Designing a minibinder against the antitoxin YefM

One isoleucine stands out on the antitoxin YefM from Gammaproteobacteria. It sits on a target helix, where side chains from both the first and third helices of our starting minibinder close around it.

Target sequence: MRTISYSEARQNLSATMMKAVEDHAPILITRQNGEACVLMSLEEYNSLEETAYLLRSPANARRLMDSIDSLKSGKGTEKDIIE

Starting binder: SRVLDEQLRSLDLMQMVANHMLRKVREDFDLSDPENRELIEDLEELLREIRALKRAIERAKRTGDQRAEAIAFIDFMEIIKKVARLYRRVLAKQ

Backbone model:
Amino acid sequence: MRTISYSEARQNLSATMMKAVEDHAPILITRQNGEACVLMSLEEYNSLEETAYLLRSPANARRLMDSIDSLKSGKGTEKDIIE
Amino acid sequence: SRVLDEQLRSLDLMQMVANHMLRKVREDFDLSDPENRELIEDLEELLREIRALKRAIERAKRTGDQRAEAIAFIDFMEIIKKVARLYRRVLAKQ
Repeated sequence: MRTISYSEARQNLSATMMKAVEDHAPILITRQNGEACVLMSLEEYNSLEETAYLLRSPANARRLMDSIDSLKSGKGTEKDIIE
Repeated sequence: SRVLDEQLRSLDLMQMVANHMLRKVREDFDLSDPENRELIEDLEELLREIRALKRAIERAKRTGDQRAEAIAFIDFMEIIKKVARLYRRVLAKQ
């Protein structure tokens, strides 16, 4: 995980933004007063929001598990052969 | 704290989904295939990471440590990406 100070981020904001975009990874920005912020690309944020939405609902979690249950067995020769 | 509580709830759901995937792979996939054994190892590691993150979030809640909360958020995002990636790997084995 990349961490930089507020002073470093302020002096190098364009480069910091480019790094977050290029690396597809967030950057932790810290201040001396103990405050911390996360810088991330818009693309990373949108991807996270979409996936996080699916994983915040018990109903959606059940849908994901149902999809897993619908998979043919890795040993599925018995069922696939007959049908 | 509302954000941290939502993260903990989401991690519970991810843990359920990851456990479900692990059971499916262990019980129904061809374990002579090294890719399926690697998938088991990756799912087991994911579950360890989820448990560790839940403990870190619980500590951040107790202390009010904003730096710990930000680190936990970054780790939470990585867990989400790992769950999604493993989910796609499991579905692709059809």

That isoleucine is the target's I68. All structures here come from modelling, and their effects on binding are computed, never measured. Each candidate carries mutations in the binder and is compared with the parent, the best design so far.

We begin with D28->E, which is predicted to leave binding about the same. At the end of helix 1, the aspartate rests on target S73 and makes a backbone hydrogen bond to G74. The longer glutamate only grazes them, so these contacts seem dispensable. The parent stays.

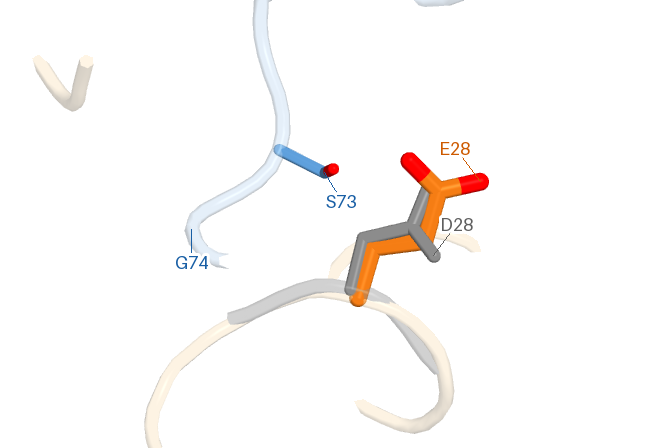
D28->E near target S73 and G74, with the old side chain gray, the new one orange and target residues blue. In every panel, a dashed line is a polar contact in that particular model; a bond that most other predictions lack is treated as absent in the text.

K81->R/L91->K, both in helix 3, is also expected to make little difference. Arginine preserves the salt bridge to target E44. The new lysine still lies against target I68 and L71, adding a hydrogen bond to S67 and a salt bridge to D80, but neither mutation is kept.

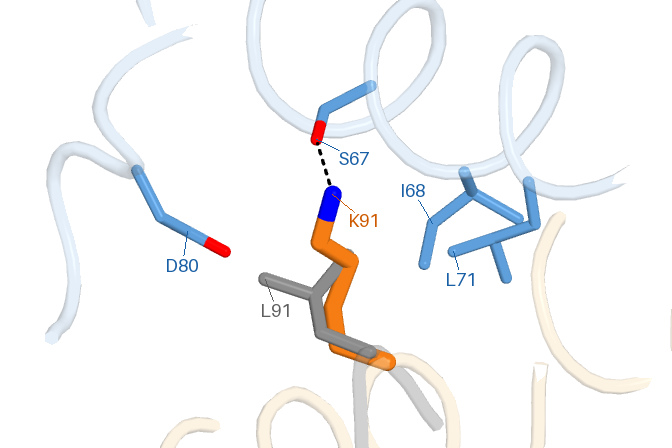
L91->K with target S67, I68, L71 and D80.

A70->V is predicted to weaken binding. This helix 3 alanine sits just off the target's strand residues L28, A36 and V38. With valine the model finds no reliable placement, so a lack of room for the branched side chain is only a guess.

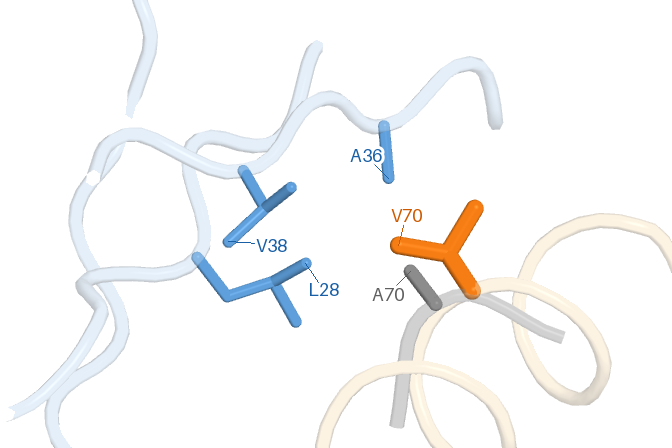
A70->V beside target L28, A36 and V38.

M77->S/V83->F is predicted to strengthen binding. In helix 3, the methionine reaches target P26, M40 and L48, whereas serine touches only L48. Valine 83 hardly meets target L55, but phenylalanine packs against both L55 and L64. The pair may relieve crowding in one place and fill a hydrophobic gap in another, though we cannot divide the credit. This candidate becomes the parent.

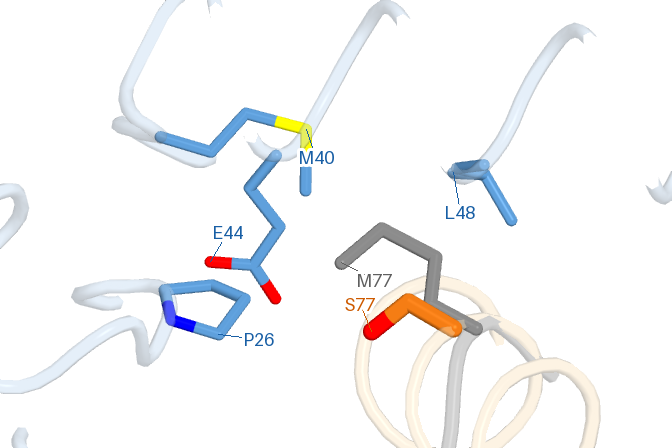
M77->S with target P26, M40, E44 and L48.

With V3->R, predicted binding hardly moves. Neither side chain keeps a lasting contact with the target from this early position in helix 1, and the valine stays.

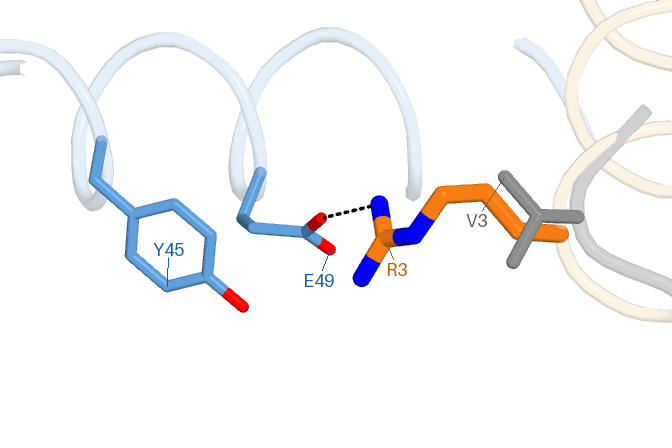
V3->R with target Y45 and E49.

R9->Q/D75->N is expected neither to help nor to hurt. In helix 1, glutamine replaces a glancing contact with packing on target R56 and a hydrogen bond to its backbone. Position 75, in helix 3, merely brushes target M1 either way. The parent is unchanged.

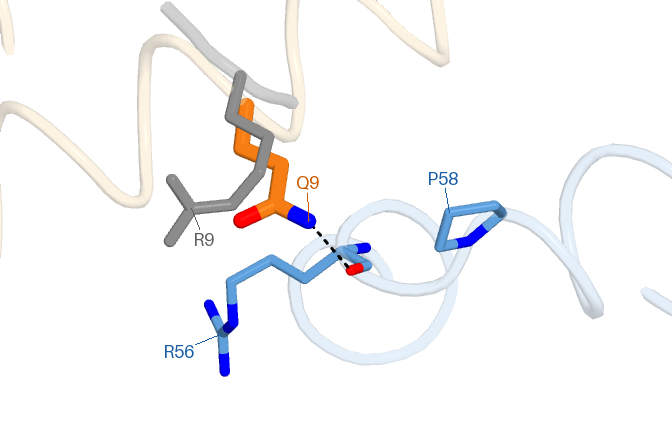
R9->Q near target R56 and P58.

S77->H/K81->T is predicted to destabilize the complex greatly. Histidine keeps the contact with target L48 and adds a hydrogen bond to E44. Threonine, however, loses the lysine's salt bridge to E44 and its hydrogen bond to the backbone of target H24. Lost charge pairing and added bulk are both plausible causes, and we discard the pair.

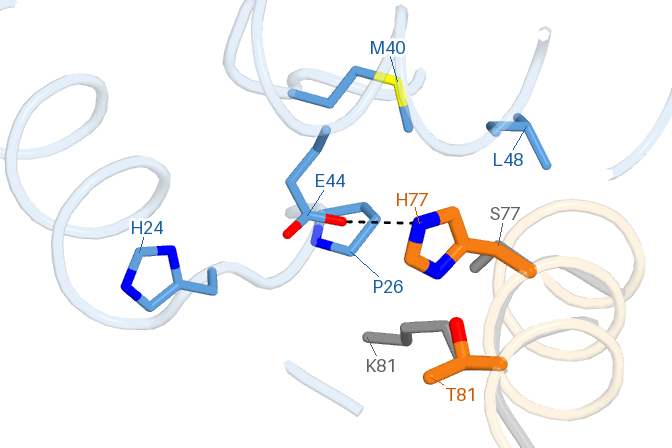
S77->H/K81->T with target H24, P26, M40, E44 and L48.

R9->Q/L13->I is expected to help. Glutamine again bonds to the backbone of target R56. One turn along helix 1, isoleucine keeps the leucine's contacts with target L55, R56, S57 and A61 but lets go of P58, and binder S10 shifts its hydrogen bond from the backbone of target L55 to that of A52. The same glutamine brought no gain alongside D75->N, which points toward position 13 without isolating it. Both mutations pass into the new parent.

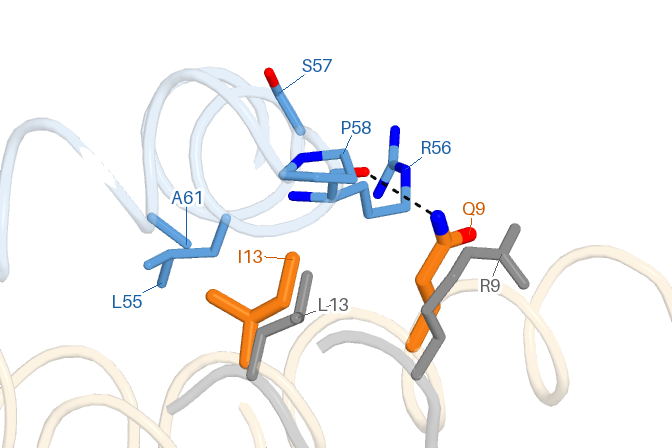
R9->Q/L13->I against target L55, R56, S57, P58 and A61.

The candidate with S77->V/K81->T is predicted to bind far worse. Valine adds packing on target P26, while threonine again gives up the bonds to E44 and H24. Two large losses now share K81->T, which suggests that the long, positive side chain matters, although both also enlarge residue 77.

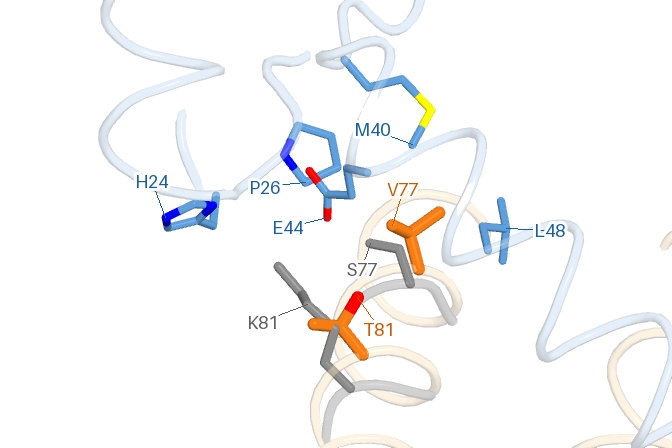
S77->V/K81->T with target H24, P26, M40, E44 and L48.

I71->M/Y87->K, in helix 3, is predicted to weaken binding sharply. The isoleucine lies on target M1 and L28, while methionine only skims L28. The tyrosine covers target L64 and I68 and hydrogen-bonds to the L64 backbone, and lysine retains just the L64 packing. A flexible, charged chain is probably a poor substitute for a ring on this hydrophobic patch, though either mutation could contribute.

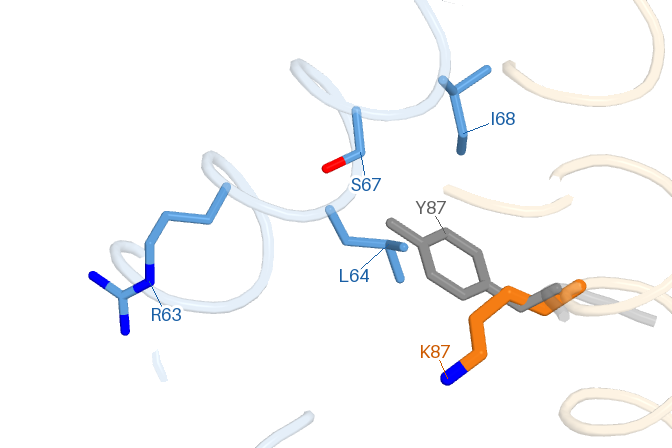
Y87->K beside target R63, L64, S67 and I68.

V17->L/R67->E leaves predicted binding much as it was. In helix 1, leucine holds target L64 and M65 but loses A61. In helix 3, glutamate leans on target A36 just as arginine does, so the charge there seems to matter little. We keep the parent.

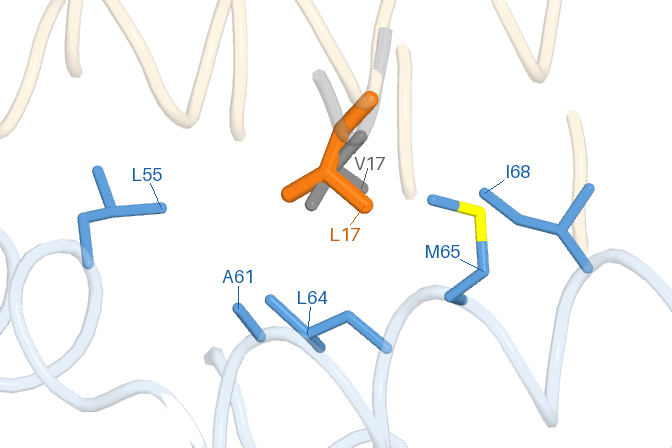
V17->L among target L55, A61, L64, M65 and I68.

I13->G is predicted to stabilize the complex. The isoleucine's packing on target L55, R56, S57 and A61 dwindles to a faint touch on L55. Binder S10 gains packing on target A52, while Q9 loses its hydrogen bond to R56. The contacts do not readily explain the gain, but removing the side chain may let helix 1 settle more comfortably. The glycine is carried forward.

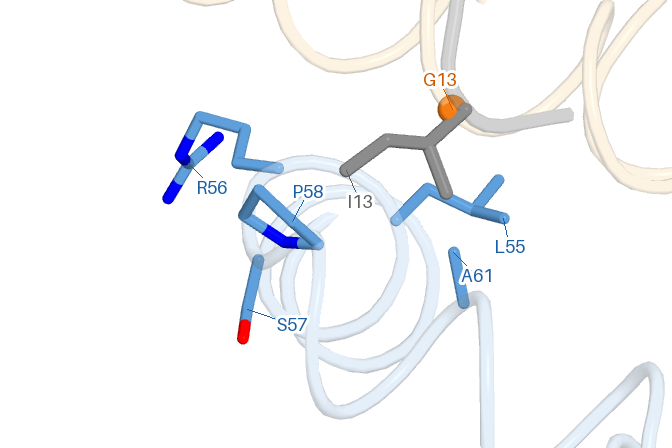
I13->G opposite target L55, R56, S57, P58 and A61.

Q66->N/A70->L is expected to hurt. Asparagine loses the glutamine's marginal contact with target G34, E35 and A36. Leucine extends the alanine's packing from target A36 to V38. As with valine, a larger residue at 70 accompanies a loss, perhaps because it holds helix 3 away from the strands.

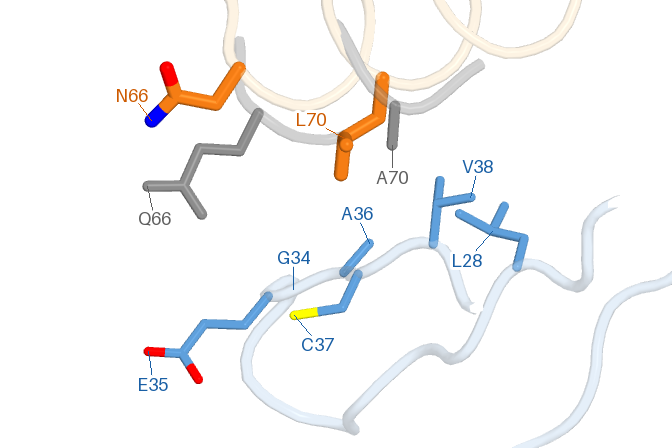
Q66->N/A70->L with target L28, G34, E35, A36 and V38.

For I74->L/S77->L, the prediction is much weaker binding. Leucine 74 meets the same target residues as isoleucine, namely M1, P26, L28 and V38, and leucine 77 adds M40. Yet binder F73 and F76 both lose their hold on target L48. Extra bulk at 77 may displace these rings, although the altered shape at 74 could also be responsible.

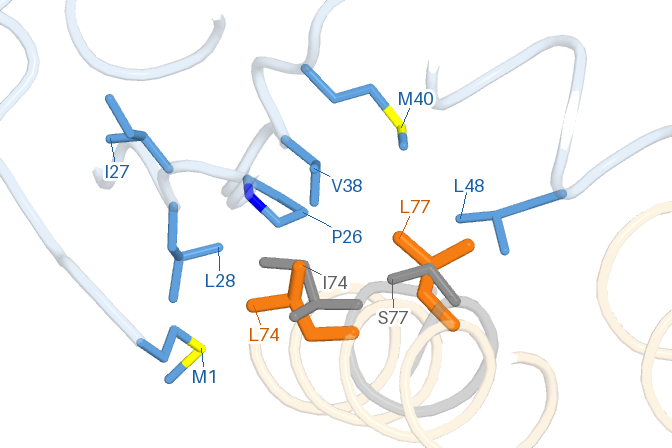
I74->L/S77->L with target M1, P26, L28, V38, M40 and L48.

S10->N is predicted to bind worse than the parent. Serine hydrogen-bonds to the backbone of target A52, whereas asparagine, still touching A52, packs on R56 and bonds to its backbone instead. The shorter side chain appears to suit this spot on helix 1 better, and it stays.

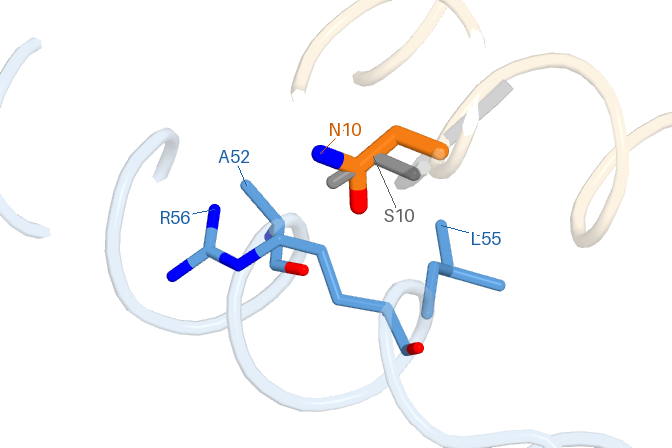
S10->N beside target A52, L55 and R56.

A70->G/S77->M is predicted to destabilize the complex. Glycine gives up the alanine's packing on target A36, and the restored methionine spreads across target P26, M40, E44 and L48. That wider reach does not rescue the pair. Crowding at 77 would fit the earlier candidates, but glycine may also cost packing and helix stability.

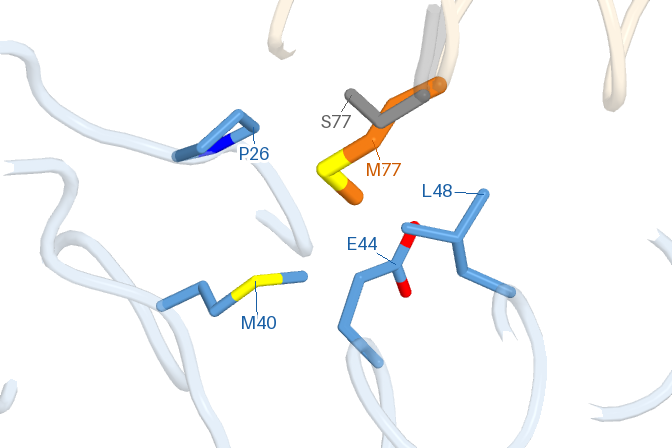
S77->M with target P26, M40, E44 and L48.

I71->M/E78->Y has no clear predicted effect. Methionine rests on target M1 as isoleucine does, and tyrosine trades a slight touch on target P26 for packing on A25. Neither is kept, but this tolerance of methionine suggests that Y87->K drove the earlier large loss.

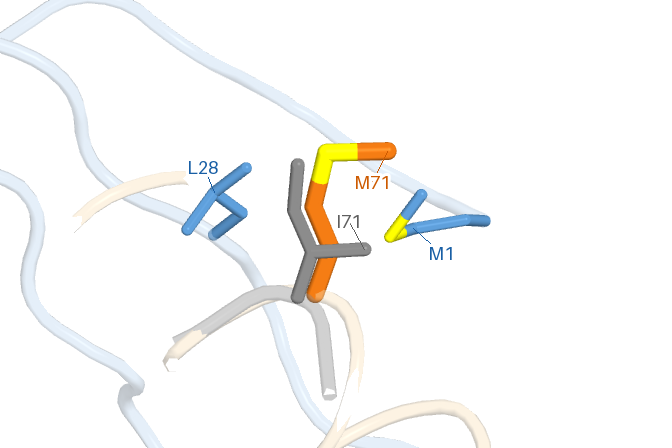
I71->M near target M1 and L28.

E78->R/F83->L is expected to bind about as well as the parent. Arginine makes no stable target contact. Leucine keeps the phenylalanine's packing on target L55 while losing I82, so an aromatic ring does not seem essential at 83. The parent stands.

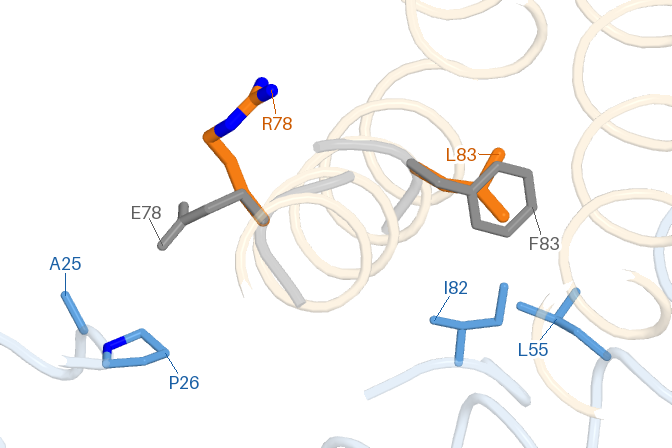
E78->R/F83->L with target A25, P26, L55 and I82.

Q9->E/L91->R likewise leaves predicted binding essentially unchanged. Glutamate packs on target R56 as glutamine does. Arginine stays against target I68, and a hydrogen bond to S67 replaces the leucine's packing there. Neither is adopted.

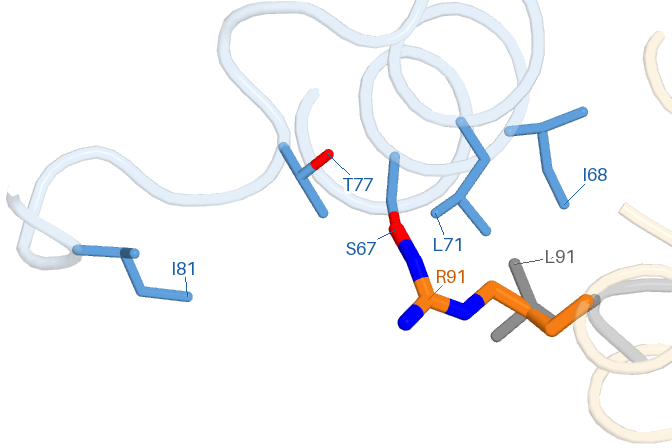
L91->R with target S67, I68, L71, T77 and I81.

The best design overall is therefore the parent made by I13->G. It differs from the start by R9->Q/L13->G/M77->S/V83->F and is predicted to bind far better, with a confidently modelled interface.

Final binder: SRVLDEQLQSLDGMQMVANHMLRKVREDFDLSDPENRELIEDLEELLREIRALKRAIERAKRTGDQRAEAIAFIDFSEIIKKFARLYRRVLAKQ

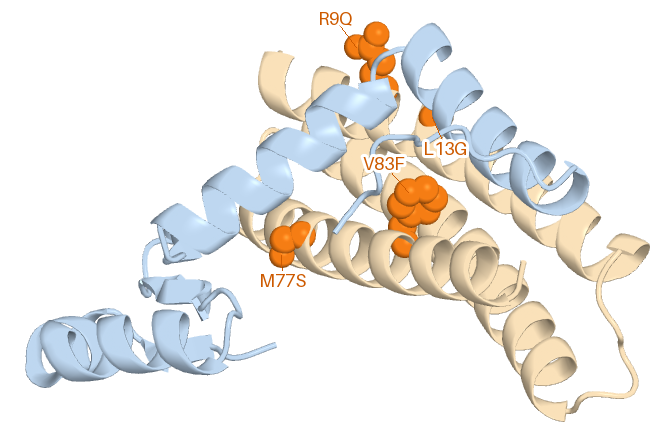
The final complex, with the target pale blue, the binder pale orange and side chains that differ from the start as orange spheres.

The predictions favor a binder that covers the target's hydrophobic surface with two helices. Binder V17, H20, M21, Y87 and V90 gather around target L64, M65 and I68, with the tyrosine's ring and backbone hydrogen bond apparently worth preserving. Binder F73, I74, F76 and I80 cover the stretch from the target's strands to L48 and A52. Position 83 suits a sizeable hydrophobic residue, phenylalanine or leucine, against target L55, and position 81 suits lysine or arginine opposite target E44.

Between these anchors, the predictions favor small side chains: serine at 10, glycine at 13, alanine at 70 and serine at 77, although the evidence for 77 comes entirely from paired mutations. Binder positions 3, 9, 28, 67, 78 and 91 appear tolerant. The changes to avoid are added bulk at 10, 70 or 77, a short neutral residue at 81, and lysine in place of the tyrosine at 87.